# Side chain choices in a nanobody against a bacterial toxin

The target was a bacterial toxin, possibly a single domain of it. The site took in its N-terminal segment, a helix with the loop that follows, and several strands, a surface where hydrophobic side chains sit among charged ones.

Target sequence: MEYFDWNEIKNSKLKREREIGFEQAVEAITSDNLIKVEKNPSKKYPNQHIYIININNYCYLVPFVKDDNKVFLKTIIPSRKATKKYIKNL

Starting nanobody (VHH, 125 residues): EVQLVESGGGVVQPGRSLRLSCAASGFTYSNPYMHWVRQAPGKGLEWIGNILTPELIDYNPSLKSLVTISRDDSTNTLYLQMNSLRAEDTAIYYCARGGWPRGSGPVTRSLFRSWGKGTLVTVSS

Modelled complex:
């Protein structure tokens, strides 16, 4: 089964600045709040994928890399574009 | 709204291989994780593995050498390839959709959002 991991300094910064940490992202990823997964279109990160998740009716992008059964979460990015696409227009 | 239909089950001899299919539809707005789960006669549910994208696949470690999960995105069809089948592989095989709590606890039907009807595989001489 898959295991989630992340940088703890990054998690503390996310919680301080945005009041949303990787624990909340994992809760969304493992529930019906996971909307979609896409491959990162950036050529800088060719092996990275992105979870699109819903937290309190707002969408976030969670870039990740997977190695075997380990999923490493990179950051949490609020997305107005995804929110308009999946929460209000779908 | 998500519909899951398994197929490919039947009677097979020990040592043979079998490929199961799961046709899925209605995939918008729901968790994209897809799983294979089985239930042997008189036993509980056993998680076989999942797929998130064709590139991101995970397996139950006890079954990893026996099975391969794949998906054809053009037909929205999930596959389970099973090799070197034995009598203990006799079970109803289900595909399931939705999130799964990470952990070692028992598998229950409430862990998954949607289930197919199942397809019976009988491994018998």
């Amino acid at each position: 089964m898959e295991y989630f991991d992340w940088n703890e300094i990054k998690n503390s910064k996310l919680k301080r600045e945005r009041e949303i940490g990787f624990e909340q992202a994992v809760e969304a990823i493992t529930s019906d709040n996971l909307i979609k997964v896409e491959k990162n279109p950036s050529k800088k990160y060719p092996n990275q994928h992105i979870y699109i998740i819903n937290i309190n009716n707002y969408c976030y992008l969670v870039p990740f890399v997977k190695d075997d059964n380990k999923v490493f979460l990179k950051t949490i990015i609020p997305s107005r574009k995804a929110t308009k696409k999946y929460i209000k227009n779908l | 709204e998500v519909q899951l239909v398994e197929s490919g089950g039947g009677v097979v001899q020990p040592g043979r291989s079998l490929r199961l299919s799961c046709a899925a539809s209605g995939f918008t707005y729901s968790n994209p994780y897809m799983h294979w789960v089985r239930q042997a006669p008189g036993k509980g549910l056993e998680w076989i593995g999942n797929i998130l994208t064709p590139e991101l696949i995970d397996y139950n470690p006890s079954l990893k050498s026996l099975v391969t999960i794949s998906r054809d995105d053009s037909t929205n069809t999930l596959y389970l390839q099973m090799n070197s089948l034995r009598a203990e592989d006799t079970a109803i095989y289900y595909c399931a959709r939705g999130g799964w709590p990470r952990g070692s606890g028992p598998v229950t039907r409430s862990l998954f959002r949607s289930w197919g009807k199942g397809t019976l595989v009988t491994v018998s001489s």

All structures and binding outcomes here were predicted by computer, not measured. Numbering runs sequentially along each chain and follows no antibody scheme. Each trial made one substitution in the parent, meaning the best design up to that point.

## CDR2 and the target's strands

Trial 1 was L56T, and the takeaway was that predicted binding deteriorated. In the parent, L56 of CDR2 lay against the target's H49, F64 and K66. With threonine, the nanobody could not be placed reliably. A shorter, partly polar side chain probably covered those rings and the lysine's hydrocarbon stem less well.

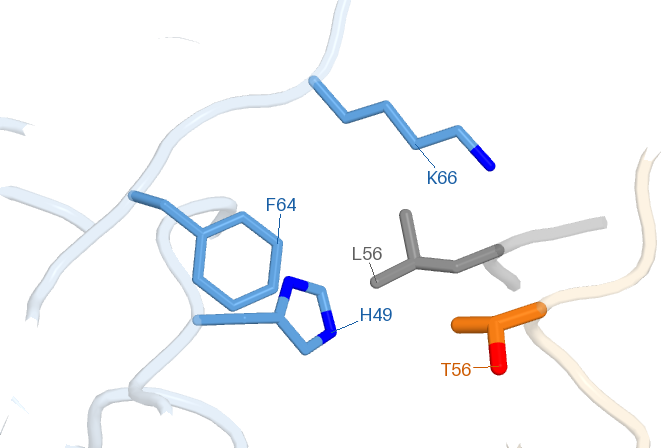
L56T beside target H49, F64 and K66, with the old side chain in gray, the new one in orange and target residues in blue. Dashes in these pictures mark polar contacts in a single prediction; the text counts only contacts that most of the models share.

In trial 2, L56N gave a modelled interface that was likely worse than the parent's. Again, no dependable binding arrangement emerged. Asparagine is close to leucine in size but ends in an amide, which suggests that polarity was a problem on the patch around target F64.

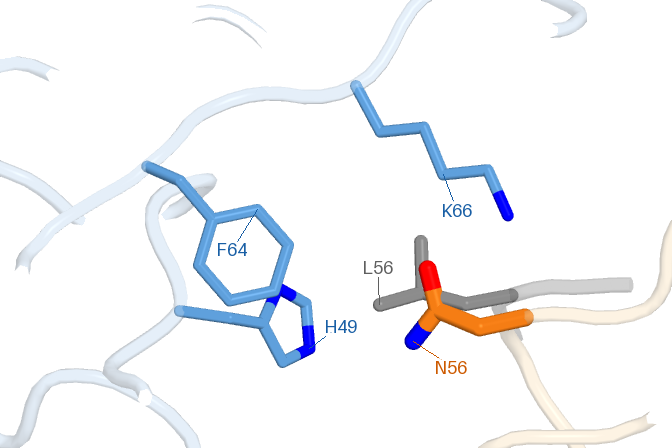
L56N with target H49, F64 and K66.

Predicted binding strength for E55L, trial 3, seemed level with the parent's. This CDR2 glutamate had only grazed target K39 and H49, and leucine found no consistent partner. Elsewhere, the binder's Y33 lost its hydrogen bond to target E2. The charge at position 55 apparently contributed little despite the nearby lysine. As with any tie, the parent was kept.

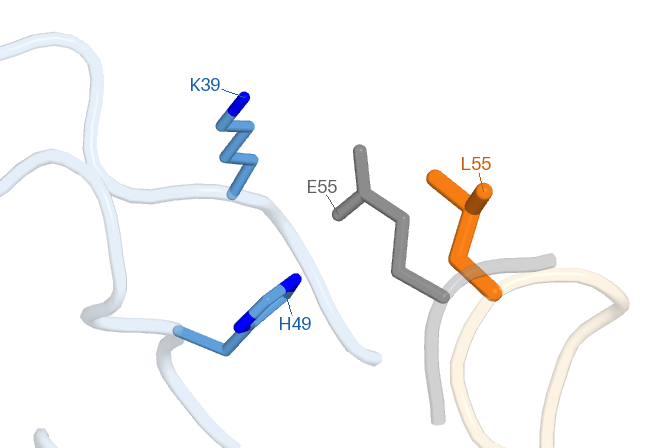
E55L with target K39 and H49.

## The CDRs around the N-terminal segment and strands

In trial 4, Y33R was compared with the parent, and its computed binding was judged worse. Y33 in CDR1 had rested against target E2 and Y51 and hydrogen bonded to both, whereas the arginine variant had no trustworthy placement. Arginine might look like a good partner for a glutamate, but its flexible chain presumably could not replace a flat ring with a fixed hydroxyl.

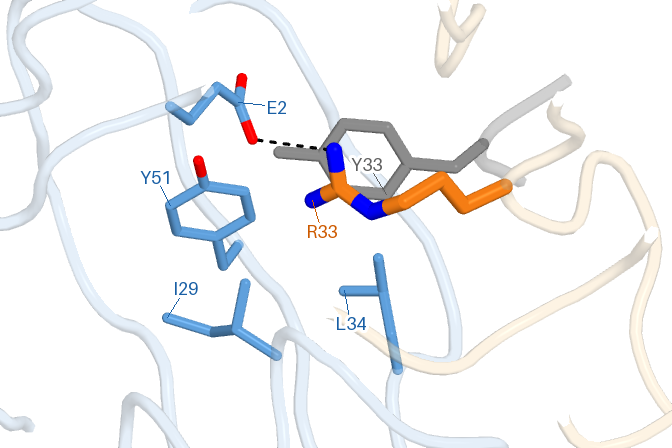
Y33R with target E2, I29, L34 and Y51.

For S104I, trial 5, the upshot was that predicted binding held steady. The CDR3 serine had brushed target M1, while isoleucine settled against target Y3. The hydrogen bond from binder Y33 to target E2 disappeared, so the gain and the loss may have cancelled out.

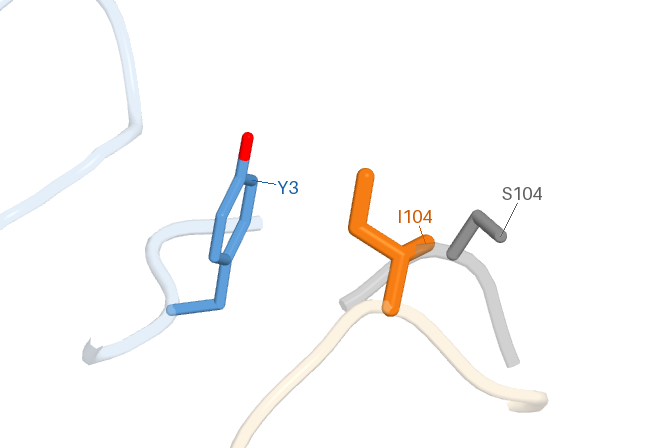
S104I beside target Y3, with the old binder laid onto the new pose.

The modelled interface for N31D, trial 6, was likely on a par with the parent's. The CDR1 asparagine had made glancing contact with target L34. Aspartate kept that and just reached target K36, but formed no salt bridge. An opposite charge at the edge of contact range was apparently not enough to help.

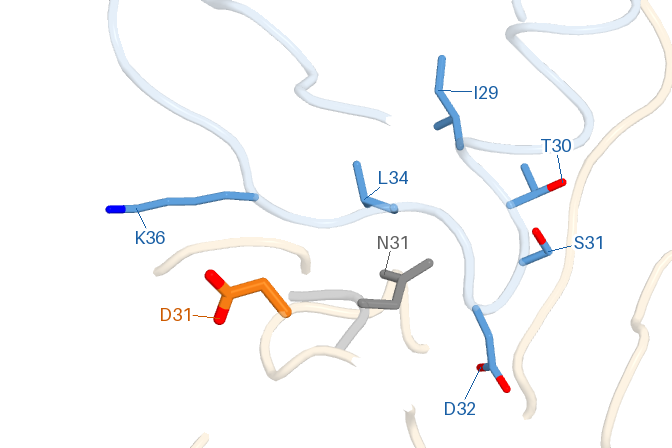
N31D with target I29, T30, S31, D32, L34 and K36.

Expected binding strength for R102D, trial 7, seemed lower than the parent's. The CDR3 arginine had only skimmed target E2 and F4, yet the aspartate variant could not be positioned with any certainty. Those faint contacts hardly explain the result. Repulsion is plausible, since the target's N-terminal segment carries the acidic E2, D5 and E8.

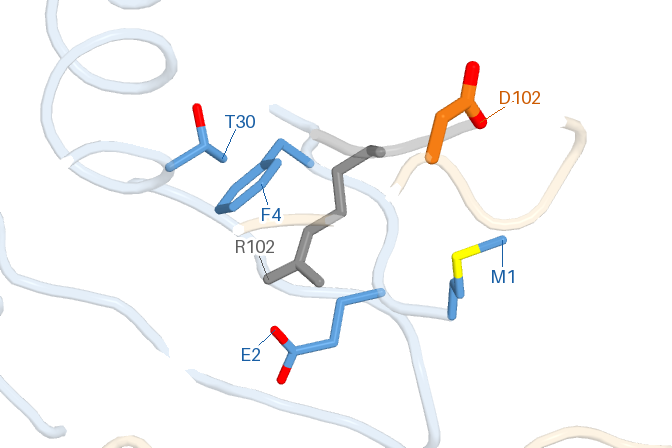
R102D near target M1, E2, F4 and T30, with the variant laid onto the earlier design's pose.

Trial 8 set L56Y against the parent, and its predicted binding came out worse. The CDR2 leucine's fit with target H49, F64 and K66 gave way to an uncertain complex. Tyrosine offers plenty of nonpolar surface, so its bulk, its rigid shape or its hydroxyl may have been the obstacle.

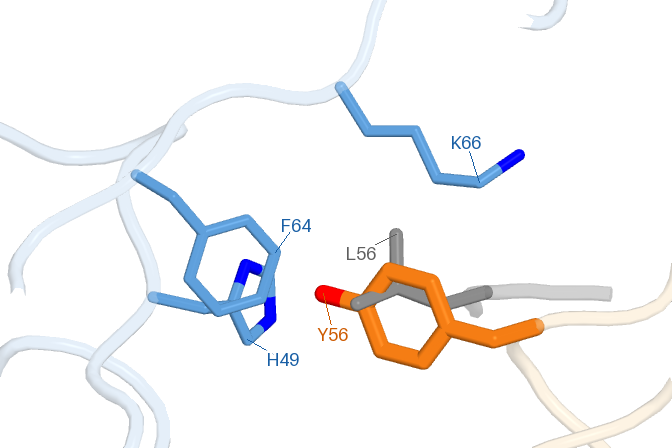
L56Y with target H49, F64 and K66.

## The CDR3 backbone

The takeaway for P101T, trial 9, was that predicted binding improved. Proline had made no lasting contact with the target. Threonine lay against target M1 and Y3, and its backbone formed a hydrogen bond with the backbone of target F4. Other CDR3 residues joined in: W100 met target V26, and L111 and F112 both met target M1.

Proline lacks an amide hydrogen and restricts the backbone, so replacing it probably let the loop lie along the target's strand. No other residue was tried here, which leaves open how much was due to threonine itself. The P101T variant became the parent.

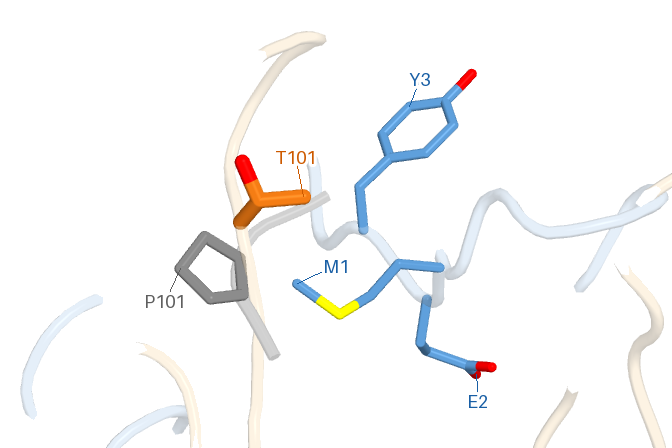
P101T near target M1, E2 and Y3, with the old binder laid onto the new pose.

## Side chains across the three loops

In trial 10, Y29L produced a computed interface that was likely poorer than the new parent's. In that parent, Y29 of CDR1 spread across target D32, N33, L34 and I35. Leucine held on to none of them, perhaps because it lacked the ring's reach and breadth. A new hydrogen bond from binder W100 to target E27 did not make up the difference.

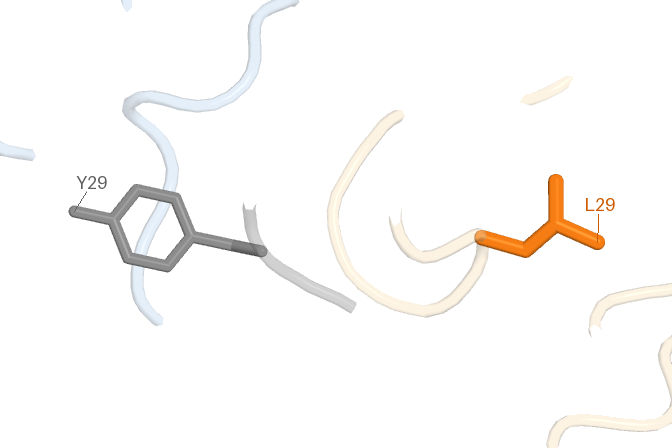
Y29L, with the old binder laid onto the new pose and no target residue near enough to draw.

Predicted binding for R102L, trial 11, appeared weaker than the parent's. With T101 in place, R102 formed salt bridges to target D5 and E8 and leaned on target W6. Leucine only brushed target E2 and Y3. The losses spread through CDR3: T101's backbone bond and W100's contact with target F4 both went, as did L111's contact with target M1. Together with R102D, this suggested that the acidic segment favored a long, positive side chain.

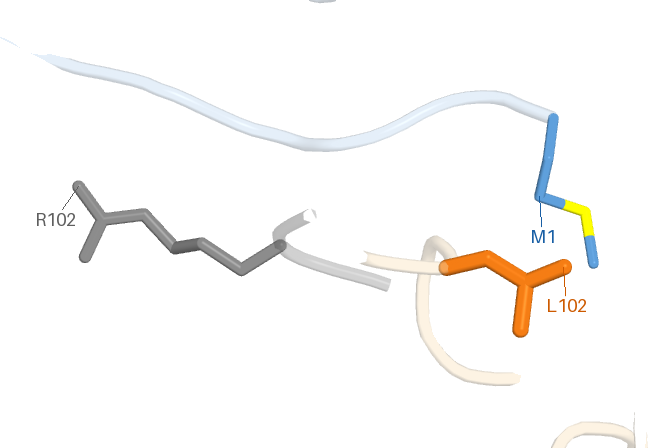
R102L near target M1, with the old binder laid onto the new pose.

When L56I was weighed against the parent in trial 12, its modelled binding was judged equivalent. Leucine had touched target F64 and K66, while isoleucine kept only K66, and binder Y29 slipped off target D32. Of the replacements tried at this CDR2 position, only isoleucine was tolerated, pointing to a preference for a medium-sized aliphatic side chain. Leucine stayed.

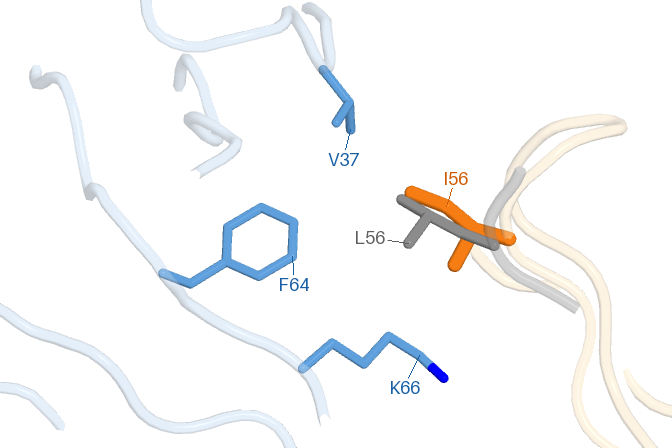
L56I with target V37, F64 and K66.

## The end of the target's helix and the next loop

For R97N, trial 13, the short answer was that predicted binding stayed about the same. The CDR3 arginine had been in marginal contact with target T30, S31 and D32, and asparagine grazed only T30. Contacts shuffled elsewhere: binder Y33 gained target L34 and binder V107 gained target M1, while binder Y29 lost target D32 and N33 and binder L52 lost target L34. These shifts may have balanced, and arginine was retained.

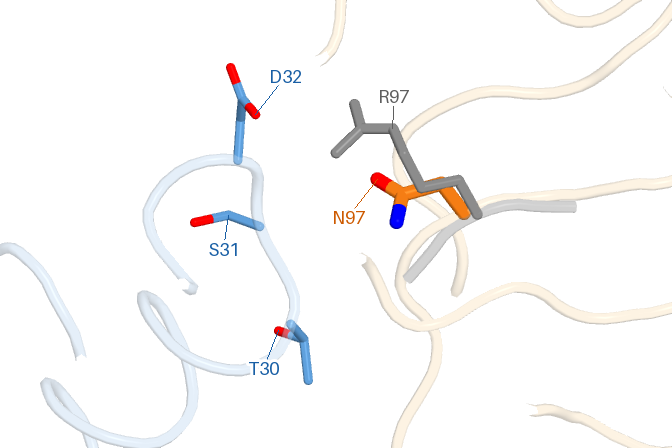
R97N with target T30, S31 and D32.

The modelled interface for P32S, trial 14, was likely better than the parent's. This CDR1 proline had no regular partner, and serine itself scarcely reached target D32. However, binder N31 gained a hydrogen bond to the backbone of target I35, and binder W100 gained one to target E27, although binder Y29 let go of target D32, N33 and L34. The benefit was probably indirect, with a less constrained loop repositioning nearby residues. P32S was carried forward alongside P101T.

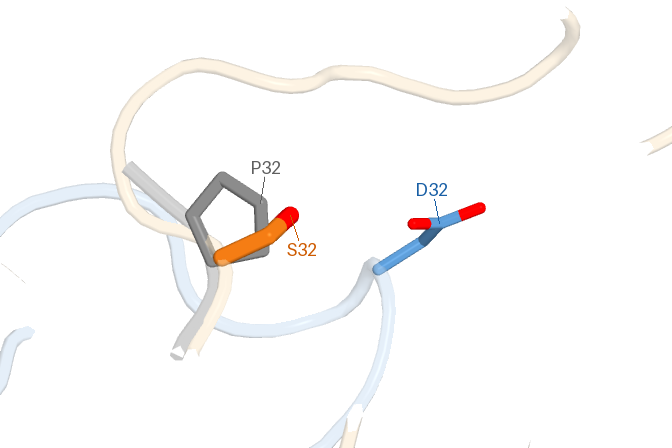
P32S beside target D32.

## The far end of CDR2

Expected binding strength for Y59F, trial 15, looked level with the parent's. Tyrosine had hydrogen bonded to target N69 through its backbone, whereas phenylalanine made only slight contact with that residue. Neither the hydroxyl nor that bond seemed decisive, and the parent was unchanged.

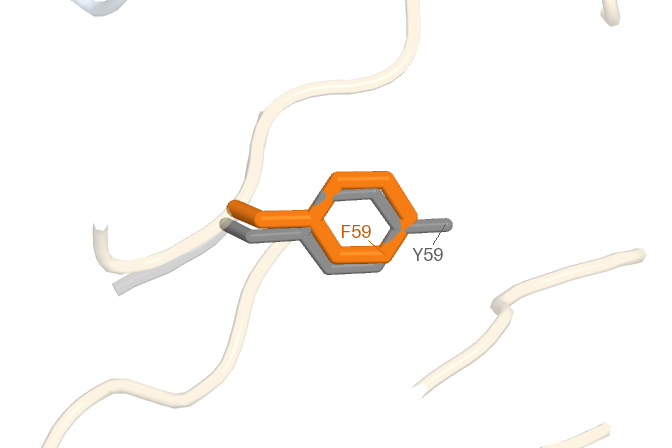
Y59F, with no target residue close enough to be shown.

In trial 16, D58S was compared with the parent, and its predicted binding was judged far better. Aspartate had formed a salt bridge with target K66 and touched target N69, but it also sat close to the negative charge of target E2. Serine nestled against E2 and hydrogen bonded to both E2 and K66. The backbone of binder I57 gained a bond to K66 too, while binder L56 lost contact with K66 and binder L111 with target M1.

The likely reason is that a small, neutral hydroxyl can partner an acid and a base at once, whereas a carboxylate attracts one and repels the other. D58S was kept.

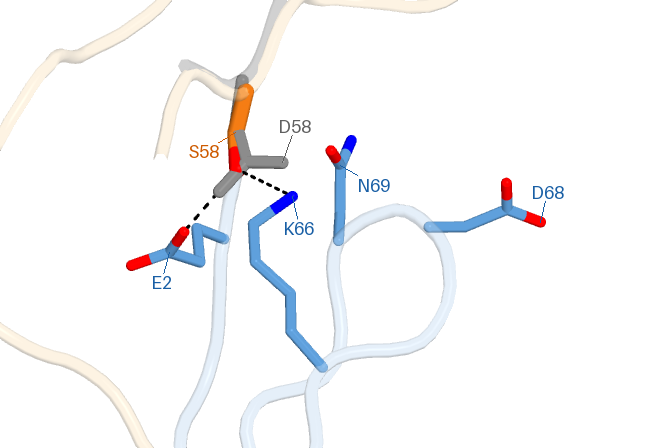
D58S with target E2, K66, D68 and N69.

## The whole interface

The best design was P32S/D58S/P101T, which was predicted to bind far better than the starting nanobody.

Final sequence: EVQLVESGGGVVQPGRSLRLSCAASGFTYSNSYMHWVRQAPGKGLEWIGNILTPELISYNPSLKSLVTISRDDSTNTLYLQMNSLRAEDTAIYYCARGGWTRGSGPVTRSLFRSWGKGTLVTVSS

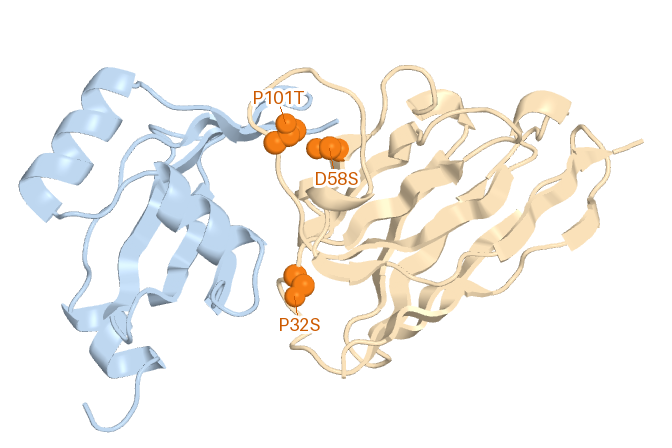
The final complex, with the target in pale blue, the binder in pale orange and the side chains of P32S/D58S/P101T as orange spheres.

Along the target's N-terminal segment, the predictions favored a CDR3 with a backbone able to pair with target F4, as T101 allowed, and an arginine at 102 to meet target D5 and E8. The binder's W100 and R113 engaged the helix around target E27 and T30, though neither was varied.

In CDR1, they favored tyrosines at 29 and 33 over the replacements tried, and serine over proline at 32. In CDR2, they favored leucine or isoleucine at 56, near target F64, and a small, neutral hydrogen bonding residue at 58, between target E2 and K66. Binder positions 31, 55, 59, 97 and 104 each tolerated the one substitution tried, without gain.

The predictions argued against acidic side chains at binder positions 58 and 102, prolines at 32 and 101, and polar or bulky aromatic residues at 56.